# Designing a minibinder for a Pseudomonas HutD/Ves family protein

Target sequence: MSRVHVLQARGYPRMAWKNGGGFTEEIARDQGQGLDGFGWRLSIADIQASGAFSSFAGYQRIITVLQGDGMRLLVDGQPSRPLLPFDGFAFDGASEVDCQLEGNDTLLALDVQGRCCLIELDPR

Starting binder sequence: QTFNFNFNFNGGGSFDEQKKQFIREIAMIVKAMEESEDEEERERLMEQIEELQQMFARAYAEYKRQQ

Predicted starting complex, target first:
């Protein structure tokens, strides 16, 4: 088993969203500091209210629900199916995304620079 | 590169431990994608992410059925 000891305290601290709808904590990245300049980044979001996700142009996003009663995304006006724990959904970071919750949810977000993740996946 | 995933909610620990295992496995796959210059290998690694999601989703559904 490979052990990934993500270097805690060297990434971003746990950050509250400006709209008050949740918190994000970075787990790992390949390089860089701040909200850009990385090739890939893993984070965990605790989402406490329905609302918009921030746009993240230049990256592809793959989310996996980790815990909760589920969520549904509205991506550029197109609704996803309900996403339950361990369901994944991939989308372009530049998309307009609104999240609809049935309760509090936690997800894992993988952000990868470029388009390699979405070309092979149907986000629906 | 092919990853061998061994996980079992029924015998492998708590739900929290399985979430941590999922995160570790994803991180391993992403690191391999970063190191790869072969587009076919990168596609295979993306398929492994989907497979991992499906395997954990199935195991979680079984775990919940037994609760």
């Amino acid at each position: 088993m490979s052990r990934v000891h993500v270097l805690q305290a060297r990434g971003y601290p746990r950050m509250a969203w400006k709209n008050g709808g949740g918190f994000t904590e970075e787990i790992a990245r390949d390089q860089g500091q701040g909200l850009d300049g990385f090739g890939w980044r893993l984070s965990i979001a605790d989402i406490q209210a329905s609302g918009a996700f921030s746009s993240f142009a230049g990256y592809q996003r793959i989310i996996t629900v980790l815990q909760g009663d589920g969520m549904r995304l509205l991506v550029d006006g197109q609704p996803s199916r309900p996403l339950l724990p361990f369901d994944g959904f991939a989308f372009d970071g530049a998309s307009e995304v609104d999240c609809q919750l049935e309760g509090n949810d936690t997800l894992l977000a993988l952000d990868v620079q470029g388009r390699c993740c979405l070309i092979e996946l149907d986000p629906r | 590169q092919t990853f061998n995933f061994n996980f079992n909610f029924n015998g492998g620990g708590s739900f929290d431990e399985q979430k941590k295992q999922f995160i570790r496995e994803i991180a391993m796959i992403v690191k391999a994608m970063e190191e790869s210059e072969d587009e076919e290998e990168r596609e295979r690694l993306m398929e492994q992410i989907e497979e991992l999601q499906q395997m954990f989703a199935r195991a979680y559904a079984e775990y919940k059925r037994q609760q």

All structures and outcomes here are computed predictions, not experimental measurements.

## Design 1: K19N, E34K, F56L

Judge this variant against the starting binder: does predicted binding drop?

Result: Yes, sharply. Binder K19 originally hydrogen-bonds to target Q67, E34 to target W40, and F56 rests on target F86. Lysine at 34 might relieve repulsion from target D30, but the shorter N19 may not reach its partner. The variant cannot be placed reliably, so the cause is uncertain.

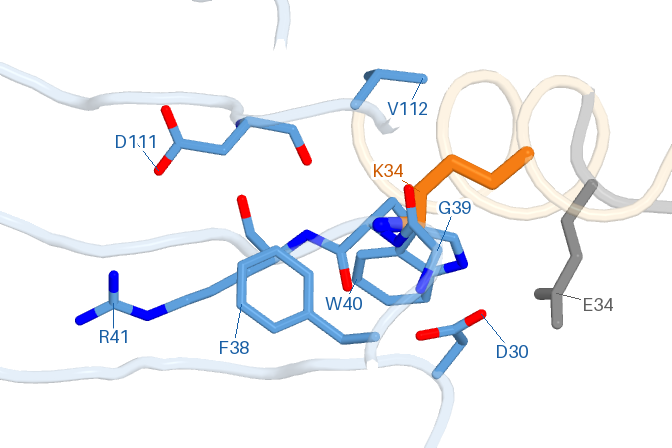
E34K overlaid on the earlier pose near target D30 and W40, with the old side chain gray, the new one orange and target residues blue. Here and below, any dashes link polar atoms that lie close in one sampled model; the description keeps to bonds found in a majority of the models.

## Design 2: Q21I, R24T, A57L

Would these mutations disrupt binding?

Result: Yes, predicted binding suffers badly. Binder Q21 and R24 hardly engage the target, whereas A57 in the second helix sits against target F86. Leucine may be too bulky there, though no dependable complex emerges to show it.

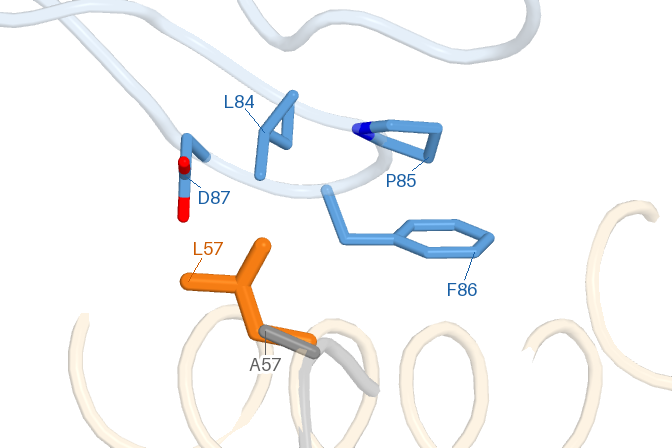
A57L overlaid on the earlier pose near target P85 and F86.

## Design 3: K19I, I23Q, I26L

What is the expected binding outcome?

Result: Probably diminished binding. In the binder's first helix, I23 and I26 both contact target L108. Glutamine brings a polar group to that hydrophobic patch, and I19 cannot keep lysine's hydrogen bond to target Q67. Either could matter, but the new pose is unresolved.

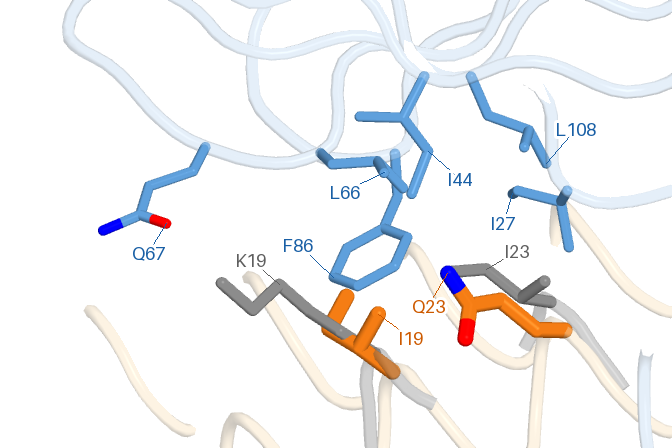
I23Q and K19I overlaid on the earlier pose near target L66, Q67 and L108.

## Design 4: I26M, Q53H

Suppose only variants that improve binding are kept. Does this one qualify?

Result: It qualifies; predicted binding goes up. Flexible binder M26 reaches target L110 as well as L108. Binder H53 keeps the hydrogen bond to target T64 and adds packing against T64 and L121. These gains may outweigh losses elsewhere, including binder F22's contact with target L66. Both mutations carry forward into the current lead.

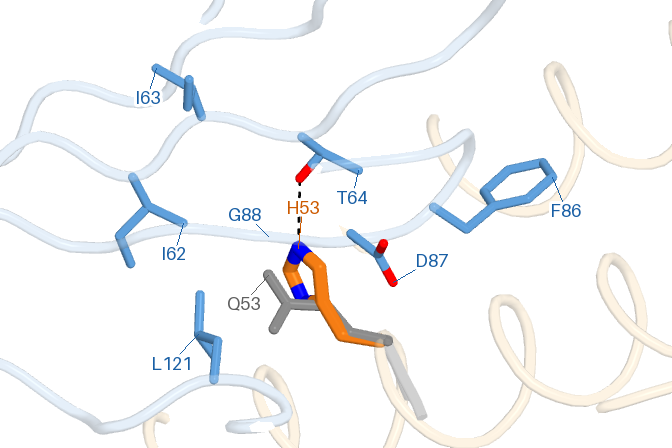
Q53H beside target T64 and L121.

## Design 5: K31Q, I49V, A57L

Verdict on these mutations?

Result: Strongly detrimental in the prediction. In the current lead, binder K31 grazes target W40 and I49 contacts target I119, and both replacements are shorter. No reliable pose is found. A57L again accompanies a large loss, hinting at limited room beside target F86.

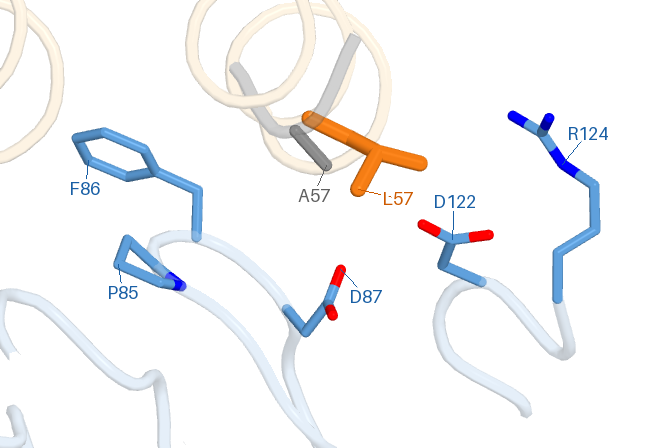
A57L overlaid on the earlier pose near target F86 and D87.

## Design 6: R24L, I49N, Q54R

Judge this variant: does predicted binding fall?

Result: No, it holds about steady. The binder adopts a different pose, in which N49 trades isoleucine's contact with target I119 for hydrogen bonds to target T64 and the F86 backbone. Binder L24 brushes target D122, while position 54 stays unengaged. The new bonds may offset lost packing. The current lead stays.

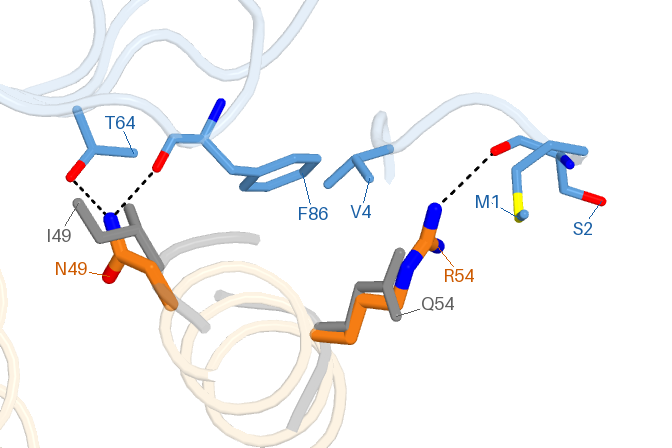
I49N and Q54R near target V4, T64 and F86, with the old binder overlaid on the new pose.

## Design 7: Q18L, E50V, F56D

Would this combination disrupt binding?

Result: Yes, severely, according to the model. Binder Q18 skims target F86, F56 lies against it, and E50 contacts target L121. The new placement is uncertain, but charged aspartate is a plausible mismatch for the F86 ring, and valine is less favorable in a helix than glutamate.

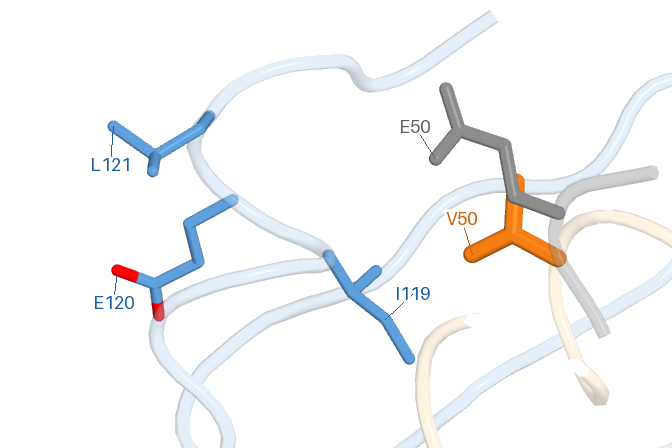
E50V near target I119, E120 and L121.

## Design 8: E34D, S36W, M46E

What binding outcome is expected?

Result: Probably improved binding. Shortening binder loop residue E34 gives up contact with target W40 but ends a close approach to the like-charged target D30, possibly easing repulsion. Binder E46 contacts target C117, where methionine touched I119. Position 36 has no consistent partner before or after. All three mutations join the current lead, their separate effects unknown.

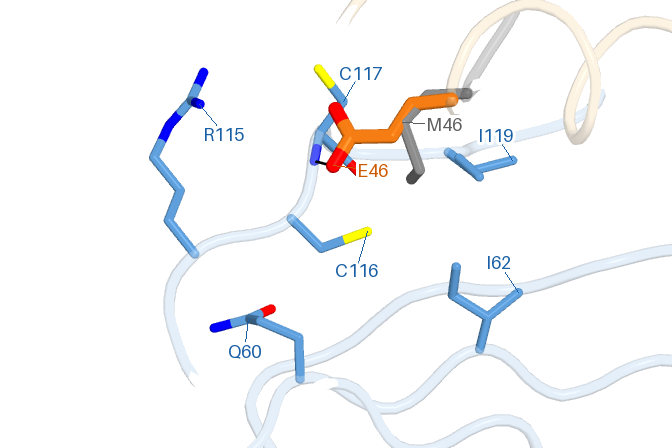
M46E near target R115, C117 and I119.

## Design 9: F15Y, I49W

If only improved binders are kept, does this one qualify?

Result: It doesn't; predicted binding falls steeply. Binder F15 nestles against target L66, Q67 and F86, while I49 lightly touches target I62 and L110. An added hydroxyl at 15 or a large indole at 49 could crowd the interface, though the model settles on no clear arrangement.

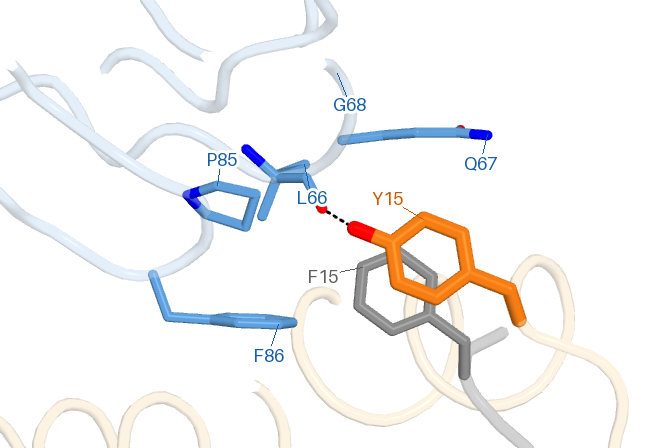
F15Y beside target L66, Q67 and F86.

## Design 10: Q18D, M26V, H53V

Verdict on this trio?

Result: Predicted to be highly detrimental. Valine cannot reproduce binder H53's hydrogen bond to target T64, and at 26 it may fall short of target L108. Binder D18 also introduces charge near target F86. Without a trustworthy pose, these remain inferences.

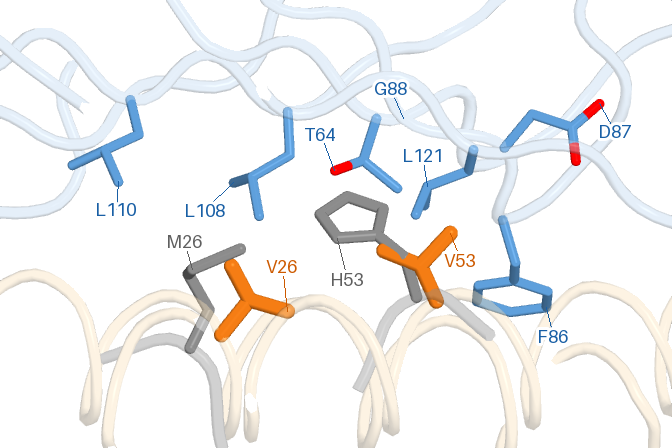
H53V and M26V overlaid on the earlier pose near target T64 and L108.

## Design 11: V30L, H53Y, Q54Y

Judge this variant: does predicted binding drop?

Result: Yes, it drops. The pose changes, with binder Y53 spreading across target L42, I62, L108 and L110 and hydrogen-bonding to T64 and nearby backbone. Previously unengaged position 54 now covers target G88 and L121, former partners of H53. Binder L30 keeps target W40 but loses L110. The broader tyrosine contacts do not explain the decline; the rearrangement may be costly.

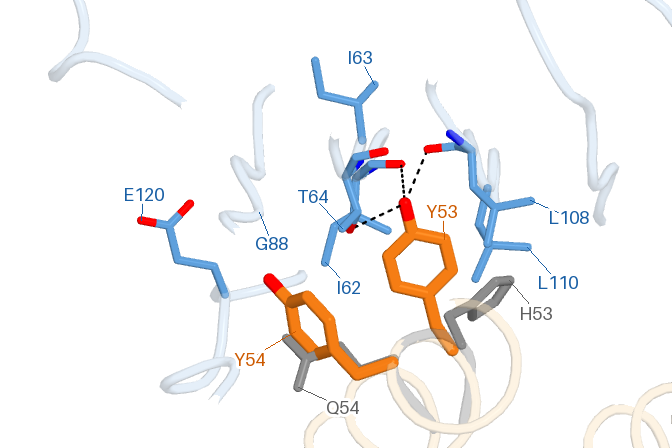
H53Y and Q54Y near target I62, T64 and L108, with the old binder overlaid on the new pose.

## Design 12: K31R, F56D

Would this pair disrupt binding?

Result: Yes, predicted binding is heavily disrupted. Binder K31 lies along target W40, and arginine preserves its charge and long reach. F56D is the more drastic change, again offering charge to target F86. It is the likelier cause, although the pose is undetermined and neither mutation is tested alone.

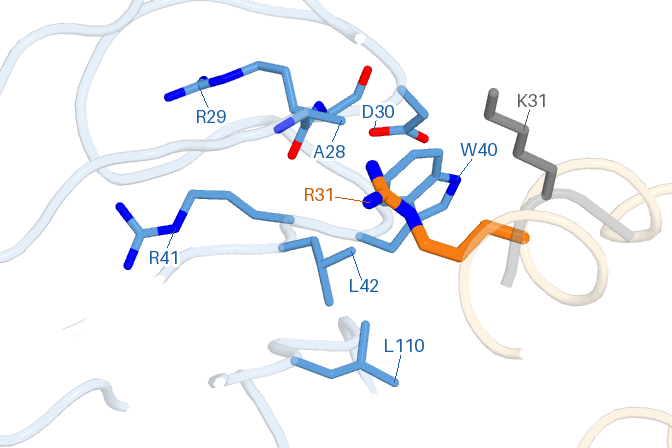
K31R overlaid on the earlier pose near target D30 and W40.

## Design 13: F22L, R42Q, Y60F

What is the expected effect on binding?

Result: Probably much diminished binding. Binder F22 spans target T64, F86 and L108, a reach leucine may lack. Binder R42 hydrogen-bonds to the backbone of target R115, which shorter glutamine may miss. Y60F removes a hydroxyl from the ring covering target P85 and F86. No credible complex distinguishes these possibilities.

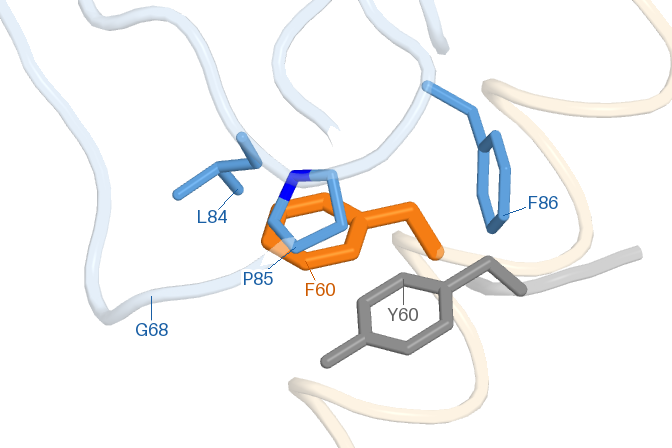
Y60F overlaid on the earlier pose near target P85 and F86.

## Design 14: F15M, E46D, F56Y

Only a gain in binding earns a place. Does this variant qualify?

Result: It doesn't; predicted binding goes far down. Binder F15 and F56 both touch target F86, and E46 touches target C117. The replacements remove one ring, make the other more polar and shorten the acid. These are modest changes, and the former contacts do not explain why a reliable pose is lost.

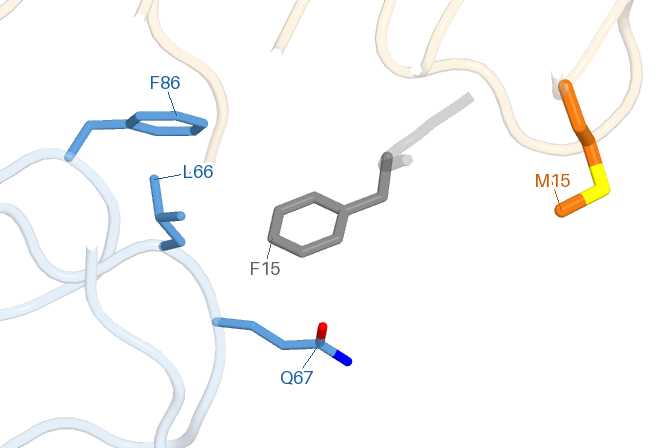
F15M overlaid on the earlier pose near target L66, Q67 and F86.

## Design 15: E25Y, A27L, F56A

Verdict on these three?

Result: Beneficial, as modelled. Binder A27 only grazes target L42, whereas leucine makes full contact, a natural hydrophobic pairing. Binder M26 now reaches L42 too, though F15 loses target L66. Binder A56 still touches target F86, so a ring is not required there. Position 25 stays off the interface. All three mutations enter the current lead.

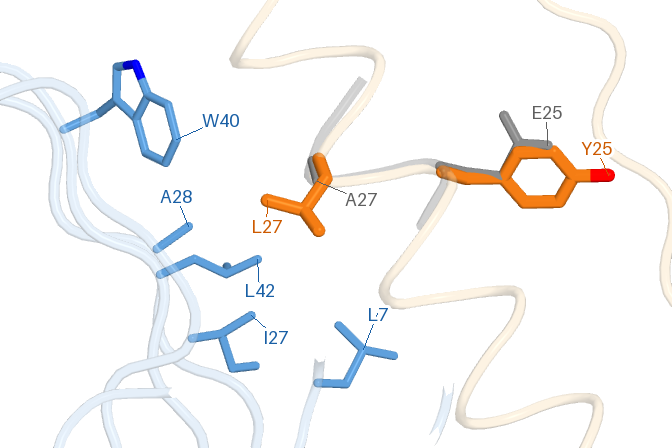
A27L and E25Y near target I27, W40 and L42.

## Design 16: E43A, E46F

Judge this pair: does predicted binding drop?

Result: No, it stays about level. Binder E46 hydrogen-bonds to the backbone of target C117 and contacts C117 and L118. Phenylalanine instead leans on target I62, perhaps an even trade of polar for hydrophobic contact. Binder position 43 remains unengaged. The current lead is unchanged.

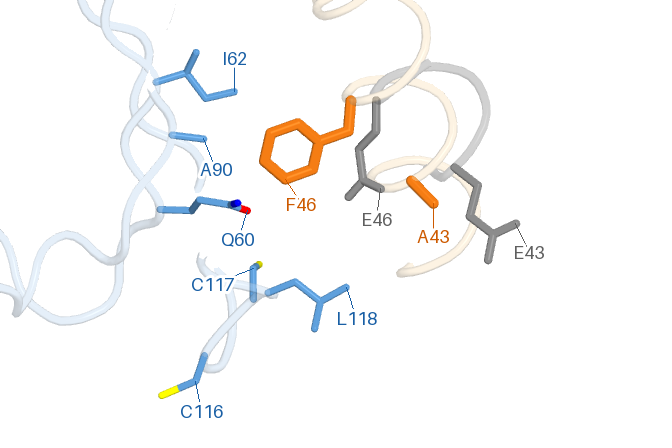
E46F and E43A near target I62, C117 and L118.

## Design 17: Q18R, L27V, A56I, A57I

Would these four mutations disrupt binding?

Result: Yes, the model predicts a large loss. Binder V27 may no longer reach target L42. Branched isoleucines replace both alanines against target F86, and R18 adds charge nearby. Crowding would fit the earlier A57L designs, but the binder's placement is too uncertain to confirm it.

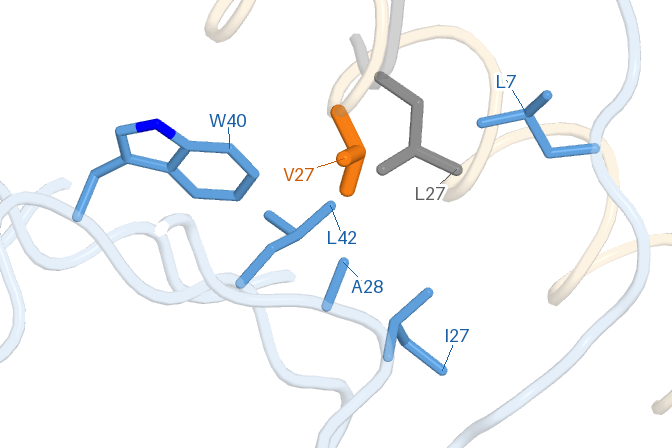
L27V near target W40 and L42.

## Design 18: G12P, F15L, E50A, H53Q

What binding outcome is expected here?

Result: Probably improved binding. Binder L15 lets go of target Q67 and F86, A50 of target L121, and E46 of target C117. Restored binder Q53 keeps the hydrogen bond to target T64 without histidine's packing. The contacts do not explain the gain. Proline might stiffen the binder's loop at 12, away from the target, and alanine might steady its helix. All four mutations carry forward.

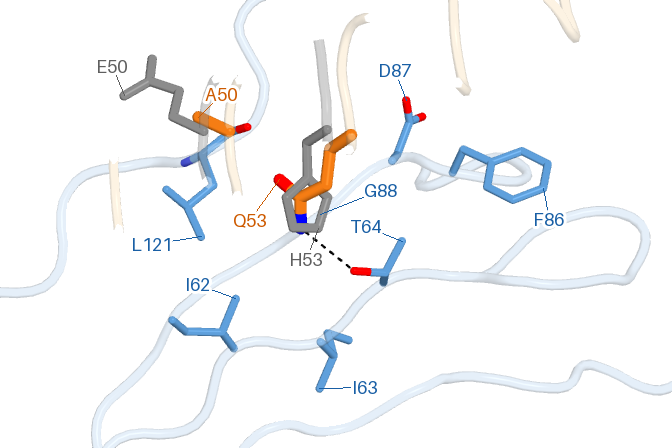
H53Q and E50A near target T64, G88 and L121.

## Design 19: Q53L, A56R

Does this pair qualify as a binding improvement?

Result: It doesn't; predicted binding plunges. Leucine cannot make binder Q53's hydrogen bond to target T64, and arginine places a long, charged side chain where A56 meets target F86. Either could explain why the model finds no convincing complex.

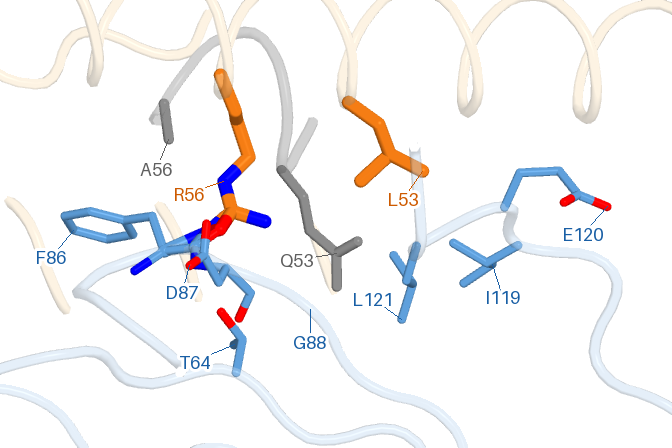
Q53L and A56R near target T64 and F86.

## The best design

Design 18 is the best overall, with a confidently modelled interface and far better predicted binding than the start. It carries G12P, F15L, E25Y, I26M, A27L, E34D, S36W, M46E, E50A and F56A, with position 53 back at glutamine.

Final binder sequence: QTFNFNFNFNGPGSLDEQKKQFIRYMLMIVKAMDEWEDEEERERLEEQIAELQQMAARAYAEYKRQQ

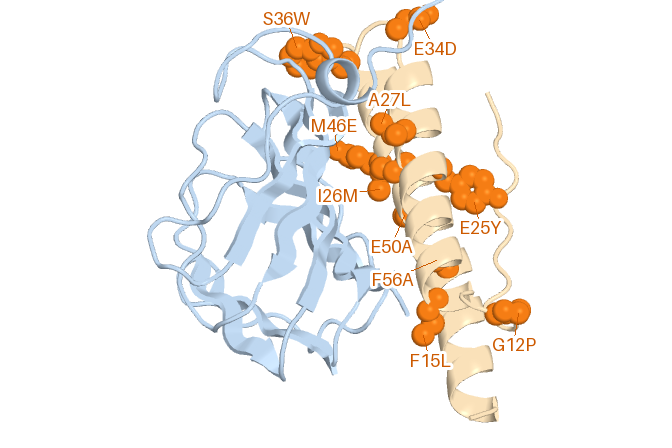
The whole final complex, with the target pale blue, the binder pale orange and side chains that differ from the start as orange spheres.

## What this target wants from a binder

The predictions favor hydrophobic side chains on the binder's first helix. Its F22, I23, M26, L27 and V30 cover a strand surface including target W40, L42, L66, L108 and L110. Target F86 is surrounded by the binder's aromatic F9, F22 and Y60 and its small A56 and A57, while binder I49 meets target I62.

Favored polar anchors are binder K19 to target Q67 and glutamine or histidine at binder 53 to target T64. At the edge, binder R42 hydrogen-bonds to the backbone of target Q113, and binder W36 ends up against target G39 and Q113. Binder position 46 appears to accept glutamate or phenylalanine.

The predictions disfavor bulk at binder 57, charge at 56, valine at 26 or 27, and valine, leucine or tyrosine at 53. Because every design combines mutations, these are patterns rather than isolated effects, and extra contacts alone do not guarantee better predicted binding.